User: The target is a PRC-barrel domain-containing protein from Candidatus Yanofskybacteria, possibly just one domain of it: MRLSLSQKWVDKLVNLPETGMGYQIVDVYLESGAIVRKILVINCEELVIHPPWTFFENDIQDICLSPQNKQA

The starting antibody Fv, with heavy (HC) and light (LC) chains each numbered sequentially: VH: EVQLVESGGGLVQPGGSLRLSCAASGFDFDLFYIHWVRQAPGKGLEWVASIVADTGTTSYADSVKGRFTISADTSKNTAYLQMNSLRAEDTAVYYCARKRLKFLAYWGQGTLVTVSS VL: DIQMTQSPSSLSASVGDRVTITCRASQSIRSLLAWYQQKPGKAPKLLIYSASTLQSGVPSRFSGSRSGTDFTLTISSLQPEDFATYYCQQSYSYPLTFGQGTKVEIK

The two are predicted to dock like this:
Amino acid sequence: MRLSLSQKWVDKLVNLPETGMGYQIVDVYLESGAIVRKILVINCEELVIHPPWTFFENDIQDICLSPQNKQA
Amino acid sequence: EVQLVESGGGLVQPGGSLRLSCAASGFDFDLFYIHWVRQAPGKGLEWVASIVADTGTTSYADSVKGRFTISADTSKNTAYLQMNSLRAEDTAVYYCARKRLKFLAYWGQGTLVTVSS
Amino acid sequence: DIQMTQSPSSLSASVGDRVTITCRASQSIRSLLAWYQQKPGKAPKLLIYSASTLQSGVPSRFSGSRSGTDFTLTISSLQPEDFATYYCQQSYSYPLTFGQGTKVEIK
Repeated sequence: MRLSLSQKWVDKLVNLPETGMGYQIVDVYLESGAIVRKILVINCEELVIHPPWTFFENDIQDICLSPQNKQA
Repeated sequence: EVQLVESGGGLVQPGGSLRLSCAASGFDFDLFYIHWVRQAPGKGLEWVASIVADTGTTSYADSVKGRFTISADTSKNTAYLQMNSLRAEDTAVYYCARKRLKFLAYWGQGTLVTVSS
Repeated sequence: DIQMTQSPSSLSASVGDRVTITCRASQSIRSLLAWYQQKPGKAPKLLIYSASTLQSGVPSRFSGSRSGTDFTLTISSLQPEDFATYYCQQSYSYPLTFGQGTKVEIK
């Protein structure tokens, strides 16, 4: 399932590095306080969401690149 | 490495049909949009259509809606552009391309379509 | 649809010259603008994305800037391999649209 991001998230993501060839891996912070980790973003504009996760674009409080293990 | 290879171009009469192929490798084909961009001889670039295989989502430029159909075959890592009711103004080199971030960074070599009597 | 108006349509320059190419969007596209270089018989090559960020492997003599809806590609000191056609392209909304191109020729 893909979730289209609003322009404000596209603007944020287009200025962040890719995690791999053509994608970014992000943590999504929801207005509920939940954090959905390690979500794939395609072209800065679509989240690839797998079950059991379900949320709408307007539930998103923030999106950040996921931390990389080798930096820890 | 990301590679895209177009094929299927040729000479066709107005009103005719052709199917172009874009063979892809070096990435997870299902996840990424494949775009077709064309360039008429001596002219600029025009985006034509796009598809992503996992959802089947497509989009088309107004100039080709109803005449061209983009499709994808995941088992062959290949996108297709079925071009029907071809017109002289469809004469162009057709490129397939893929984005990095929001920008078309990976391009094939192009395949020439000539629509002429 | 967003029109991209590119100027000039062509220019002649000598090796070592500073070259400036401009592109204007018909409405705001924020910084979602790319510049491409295309040599005859070849596919376009991405030079600059997000208006001002150099693509990996692109020489530092290329730079991009934005002022509102006006975008500029600059080549600070033209090299023999820079003779090509240059296109701007907006990635803000579909349909994706390109400028008409600027052909840079050797004098």

Every structure and binding outcome here is computed, not measured.

What would you expect from HC L31K+L101P?

Model: Expect weaker binding, likely. HC L31 in CDR-H1 packs on target L40 and hydrogen-bonds through its backbone to target R2. HC L101 in CDR-H3 rests on target E18 and C44, with backbone bonds to E18 and N43. The mutant has no reliable pose. Lysine may repel R2, and proline lacks a backbone NH, but either could be responsible.

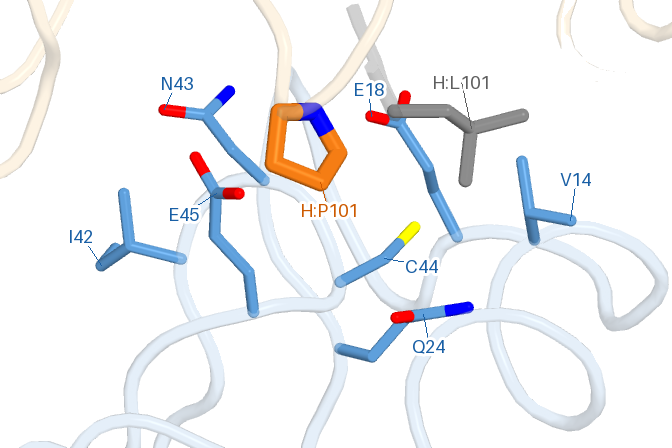
HC L101P laid onto the earlier pose near target E18, N43 and C44, with the old side chain gray, the new one orange and target residues blue. These views use one predicted model apiece and draw its polar contacts as dashes; the text follows the consensus of the predictions, so the two can differ.

User: Does HC D54Y make the binder less sticky?

Model: Yes, it is predicted to be far less sticky. HC D54 in CDR-H2 forms a salt bridge with target R2. Tyrosine is bulky and uncharged, and no convincing pose emerges.

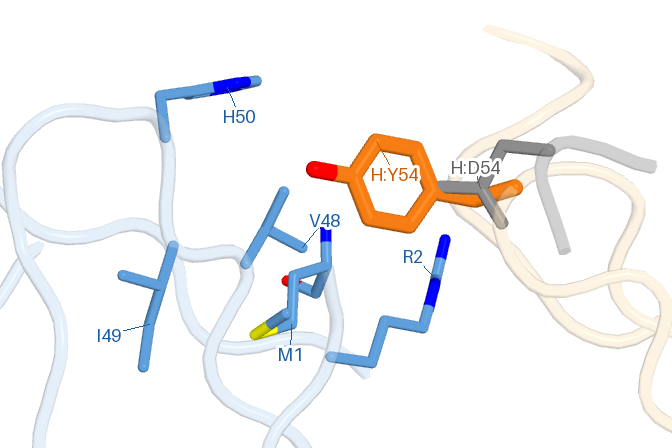
HC D54Y laid onto the earlier pose near target R2, V48 and H50.

User: Is LC R30G an upgrade?

Model: No, it is a predicted sideways move. LC R30 in CDR-L1 lies against target Q7 and pairs with D11, while glycine makes no lasting contact. That salt bridge seems to contribute little overall.

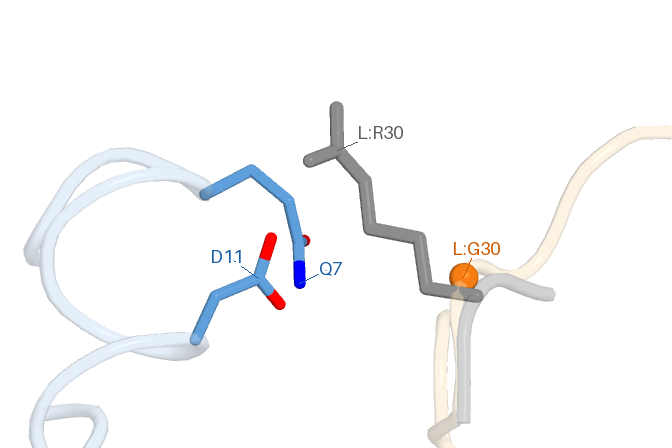
LC R30G with target Q7 and D11.

User: Is HC D54R worth pursuing?

Model: No, it is predicted to bind worse, and its pose is uncertain. Reversing the charge probably turns attraction to target R2 into repulsion.

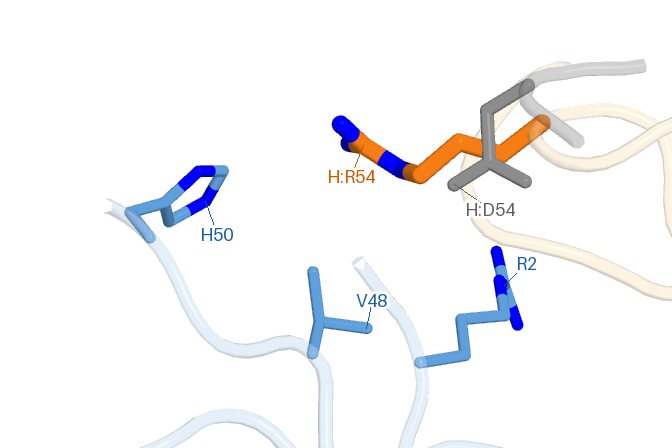
HC D54R laid onto the earlier pose near target R2, V48 and H50.

User: Tell me if HC R100I compromises binding.

Model: It doesn't; it strengthens predicted binding and gives the best design so far. This CDR-H3 position trades a salt bridge with target E18 for packing on M21. HC Y106 also gains contact with target M21, and HC L101 with target V14. The added hydrophobic packing seems to outweigh the lost charge pair.

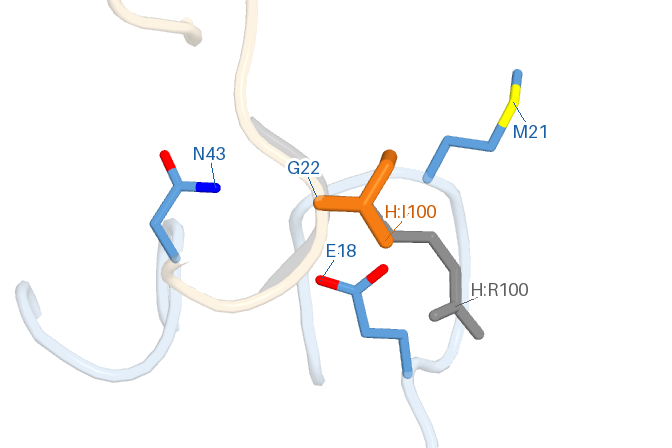
HC R100I with target E18, M21 and G22.

User: Building on that, what would you expect from HC K102R?

Model: Weaker binding, probably. HC K102 in CDR-H3 packs on target V10 and C44 and forms a salt bridge with E45. Arginine keeps all of this and adds packing on E45, so the contacts don't explain the decline.

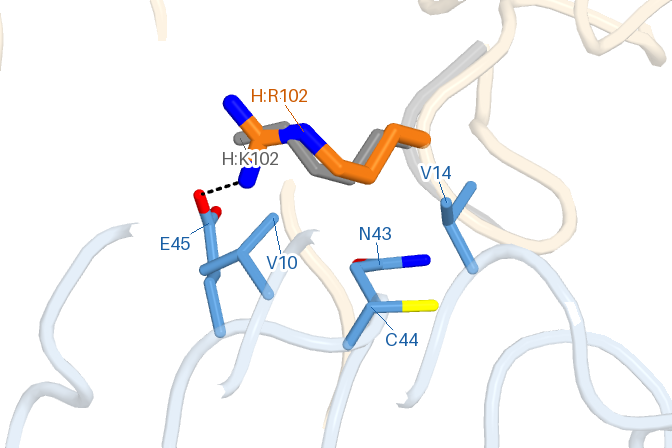
HC K102R with target V10, C44 and E45.

User: With HC I100Y, does the binder become less sticky?

Model: Yes, according to the prediction. Tyrosine leaves target M21 for E18, although LC R30 picks up packing on target Q7. Both arginine and tyrosine lean toward E18 and trail isoleucine, suggesting that a compact nonpolar side chain fits better.

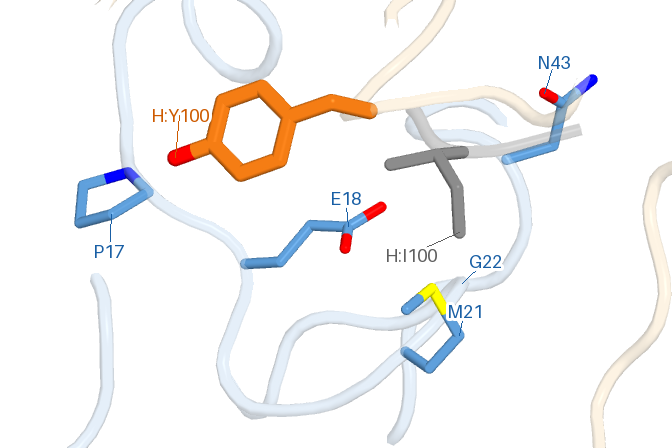
HC I100Y with target P17, E18 and M21.

User: Is HC D54G + LC L32F an upgrade over the best design so far?

Model: No, it is a large predicted downgrade, with no dependable pose. Glycine cannot pair with target R2, and phenylalanine may crowd target V14, where LC L32 of CDR-L1 packs. The two effects can't be separated, though the other HC D54 substitutions also hurt.

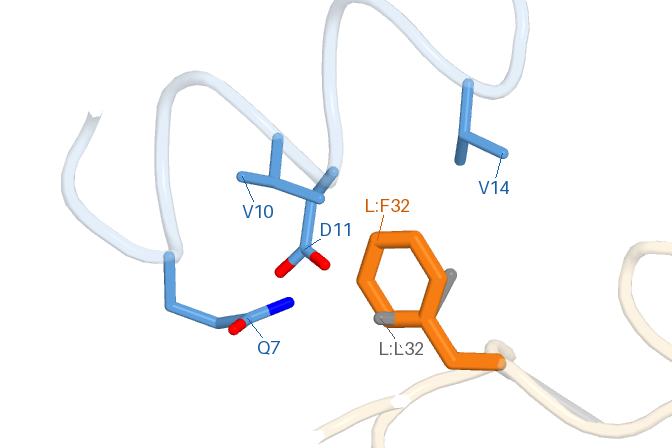
LC L32F laid onto the earlier pose near target V10, D11 and V14.

User: Is LC S50D worth pursuing?

Model: No, modelled binding is far worse. LC S50 in CDR-L2 only grazes target V14, whereas aspartate presses against it. A carboxylate on that hydrophobic helix residue probably sheds water without gaining a polar partner.

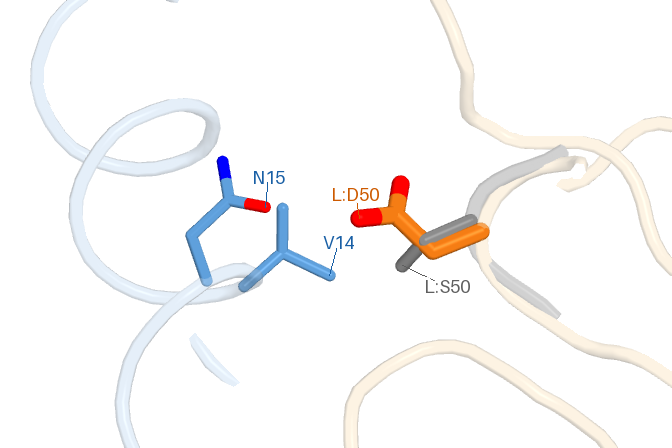
LC S50D with target V14 and N15.

User: Does HC L31S compromise binding?

Model: Yes, predicted binding is badly compromised, and the pose is unresolved. Serine could still offer target R2 a backbone bond, so the likelier loss is leucine's hydrophobic packing on target L40.

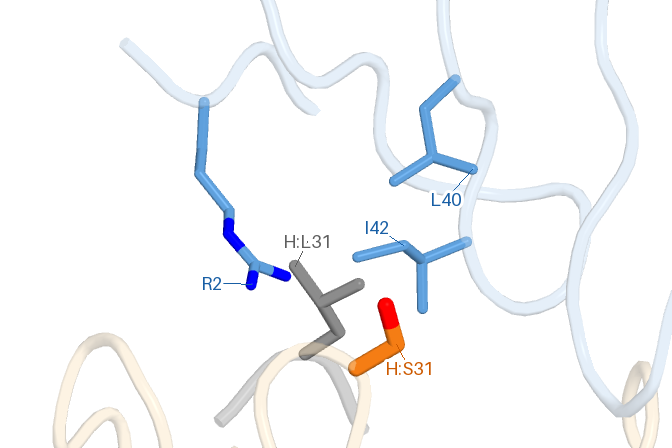
HC L31S with target R2, L40 and I42.

User: What would you expect from HC T55A + LC Y92G?

Model: Expect roughly unchanged binding. HC T55 in CDR-H2 packs on target R2, which alanine hardly reaches. Glycine gives up the contact between LC Y92 in CDR-L3 and target Q7, but LC R30 now packs on and hydrogen-bonds to Q7, perhaps compensating.

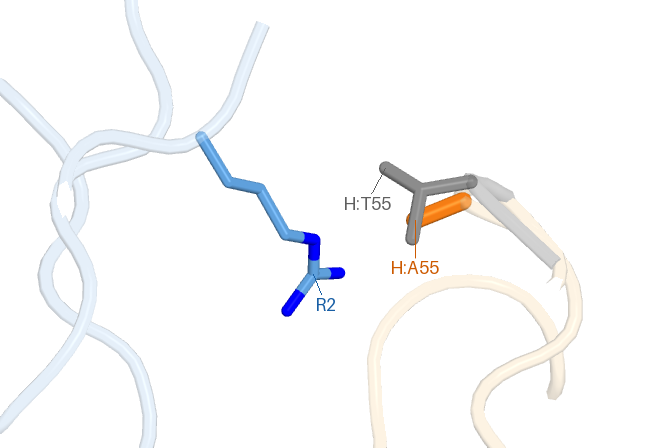
HC T55A with target R2.

User: Does HC F103W make it less sticky?

Model: Yes, much less sticky in the prediction. HC F103 in CDR-H3 sits on target V14, and with tryptophan no trustworthy pose is found. The larger ring may not fit.

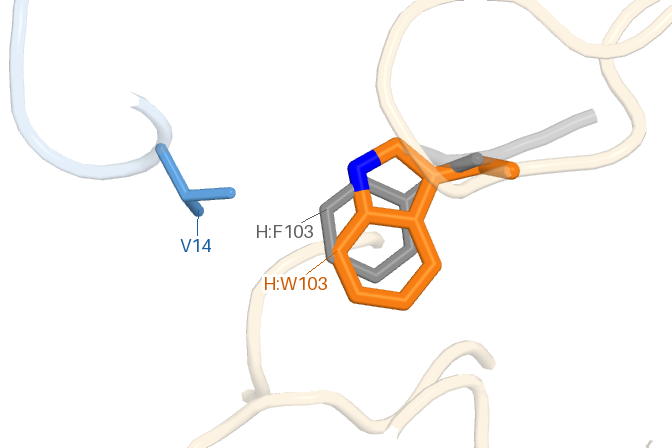
HC F103W with target V14.

User: Is HC F32S+Y106E an upgrade?

Model: No, it is a steep predicted downgrade, without a settled pose. HC F32 in CDR-H1 covers target G22, Y23 and I42, while HC Y106 in CDR-H3 rests on target M21. Both rings give way to polar side chains, probably stripping packing from this largely nonpolar patch, but their individual shares are unknown.

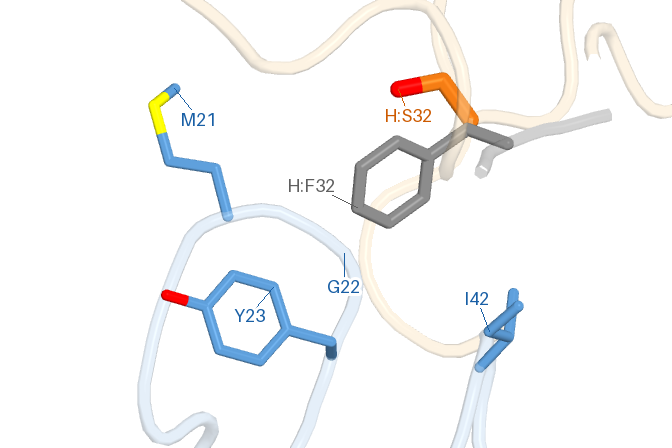
HC F32S with target G22, Y23 and I42.

User: Is HC L101K+K102T worth pursuing?

Model: Yes, it is predicted to bind better and becomes the best design so far. HC K101 retains leucine's packing on target V14, E18 and C44 and its backbone bonds to E18 and N43. It adds hydrogen bonds to the backbone of target V14 and L16, whose carbonyls suit an amino group. HC T102 packs on target E45, giving up the salt bridge and the V10 and C44 contacts. The new bonds plausibly help, but neither substitution is tested alone.

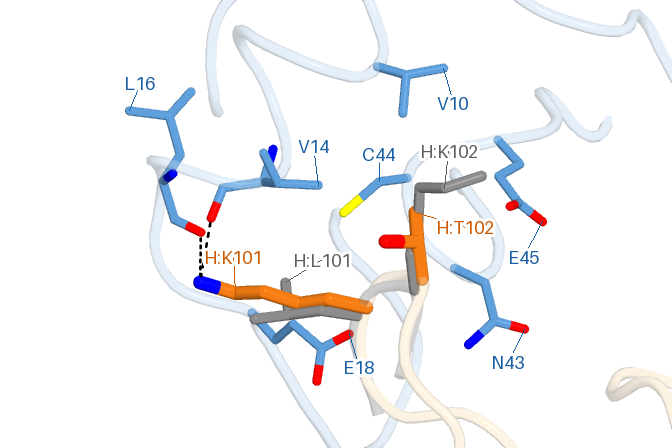
HC L101K+K102T with target V14, L16, E18 and E45.

User: Tell me if adding HC Y33D + LC Y92W compromises binding.

Model: Yes, predicted binding suffers. HC Y33 in CDR-H1 packs on and hydrogen-bonds to target E46, whereas aspartate puts a negative charge near E45. LC W92 still packs on target Q7 but loses a backbone bond to it. Contacts also shift elsewhere, with HC L31 leaving target L40 and HC F32 trading target Y23 for N43. Charge repulsion is a reasonable suspect, though tryptophan may contribute.

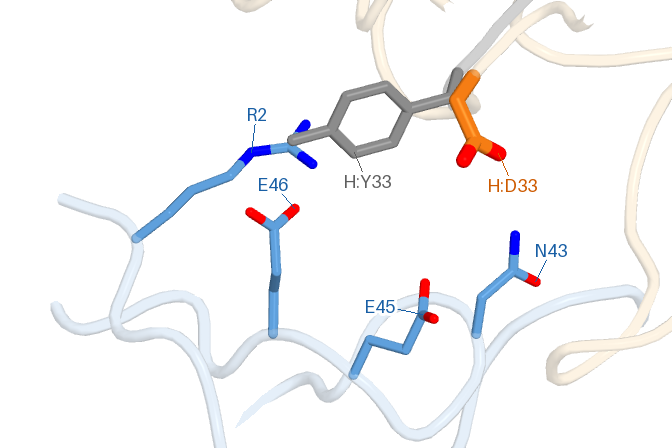
HC Y33D with target E45 and E46.

User: What would you expect from LC R30T?

Model: Expect stronger binding, probably, making this the best design so far. Threonine still packs on target D11 and replaces the salt bridge with a hydrogen bond. Since glycine is about as good as arginine here, the gain may come from a short side chain making that contact with less flexibility to lose.

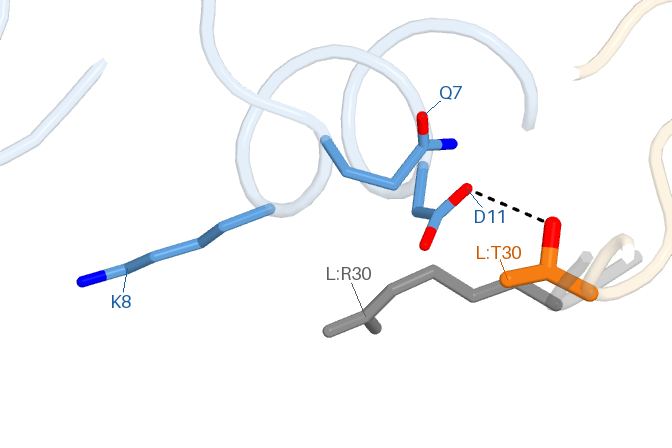
LC R30T with target Q7, K8 and D11.

User: From there, does LC Y92N make the binder less sticky?

Model: No, it is predicted to be about equally sticky, so tyrosine stays. Asparagine exchanges packing on target Q7 for a hydrogen bond, and LC T30 gains packing on Q7, apparently an even trade.

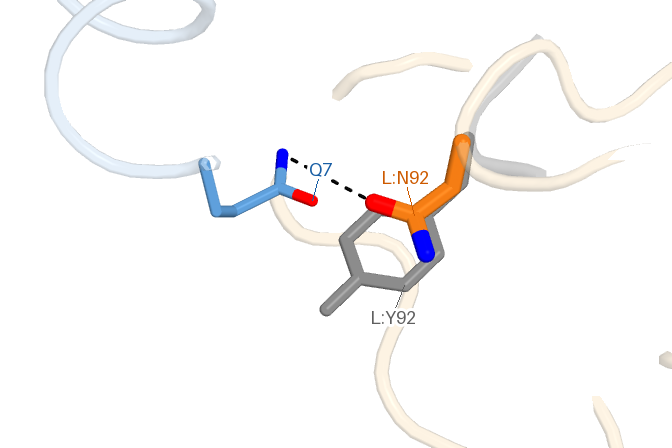
LC Y92N with target Q7.

User: Which design is best overall, and what does this target want?

Model: The best carries HC R100I+L101K+K102T and LC R30T. It has a confidently modelled interface and is predicted to bind far better than the start.

Its sequence: VH: EVQLVESGGGLVQPGGSLRLSCAASGFDFDLFYIHWVRQAPGKGLEWVASIVADTGTTSYADSVKGRFTISADTSKNTAYLQMNSLRAEDTAVYYCARKIKTFLAYWGQGTLVTVSS VL: DIQMTQSPSSLSASVGDRVTITCRASQSITSLLAWYQQKPGKAPKLLIYSASTLQSGVPSRFSGSRSGTDFTLTISSLQPEDFATYYCQQSYSYPLTFGQGTKVEIK

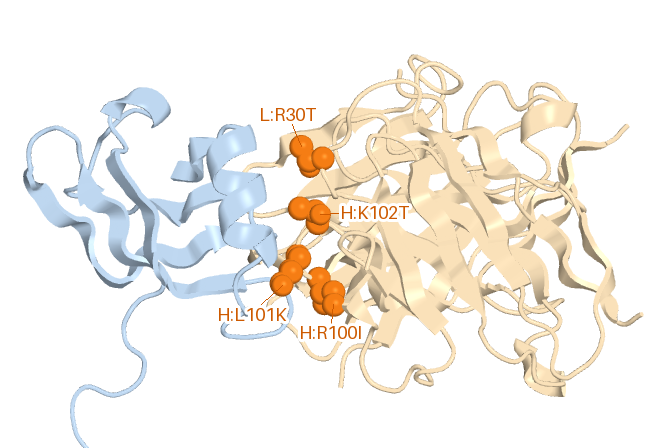
The final complex, with the target pale blue, the binder pale orange and side chains that differ from the start as orange spheres.

The predictions favor keeping HC D54 acidic opposite target R2, HC L31 hydrophobic against target L40, and HC F103 no larger on target V14. Less directly, paired substitutions support aromatics at HC F32 over target G22, Y23 and I42, HC Y33 beside target E46, and HC Y106 on target M21.

In CDR-H3, they favor compact, nonpolar HC I100, though it shows no direct target contact in the final model. They also favor HC K101, reaching the target backbone at V14 and L16, together with a small HC T102 beside target E45. Target D11 suits a short hydrogen-bond donor at LC T30, while LC Y92 appears replaceable.

They disfavor an acid against target V14 and probably near E45, as well as extra bulk at HC positions 100, 102 and 103. Of the starting salt bridges, only the one to target R2 appears to need preserving.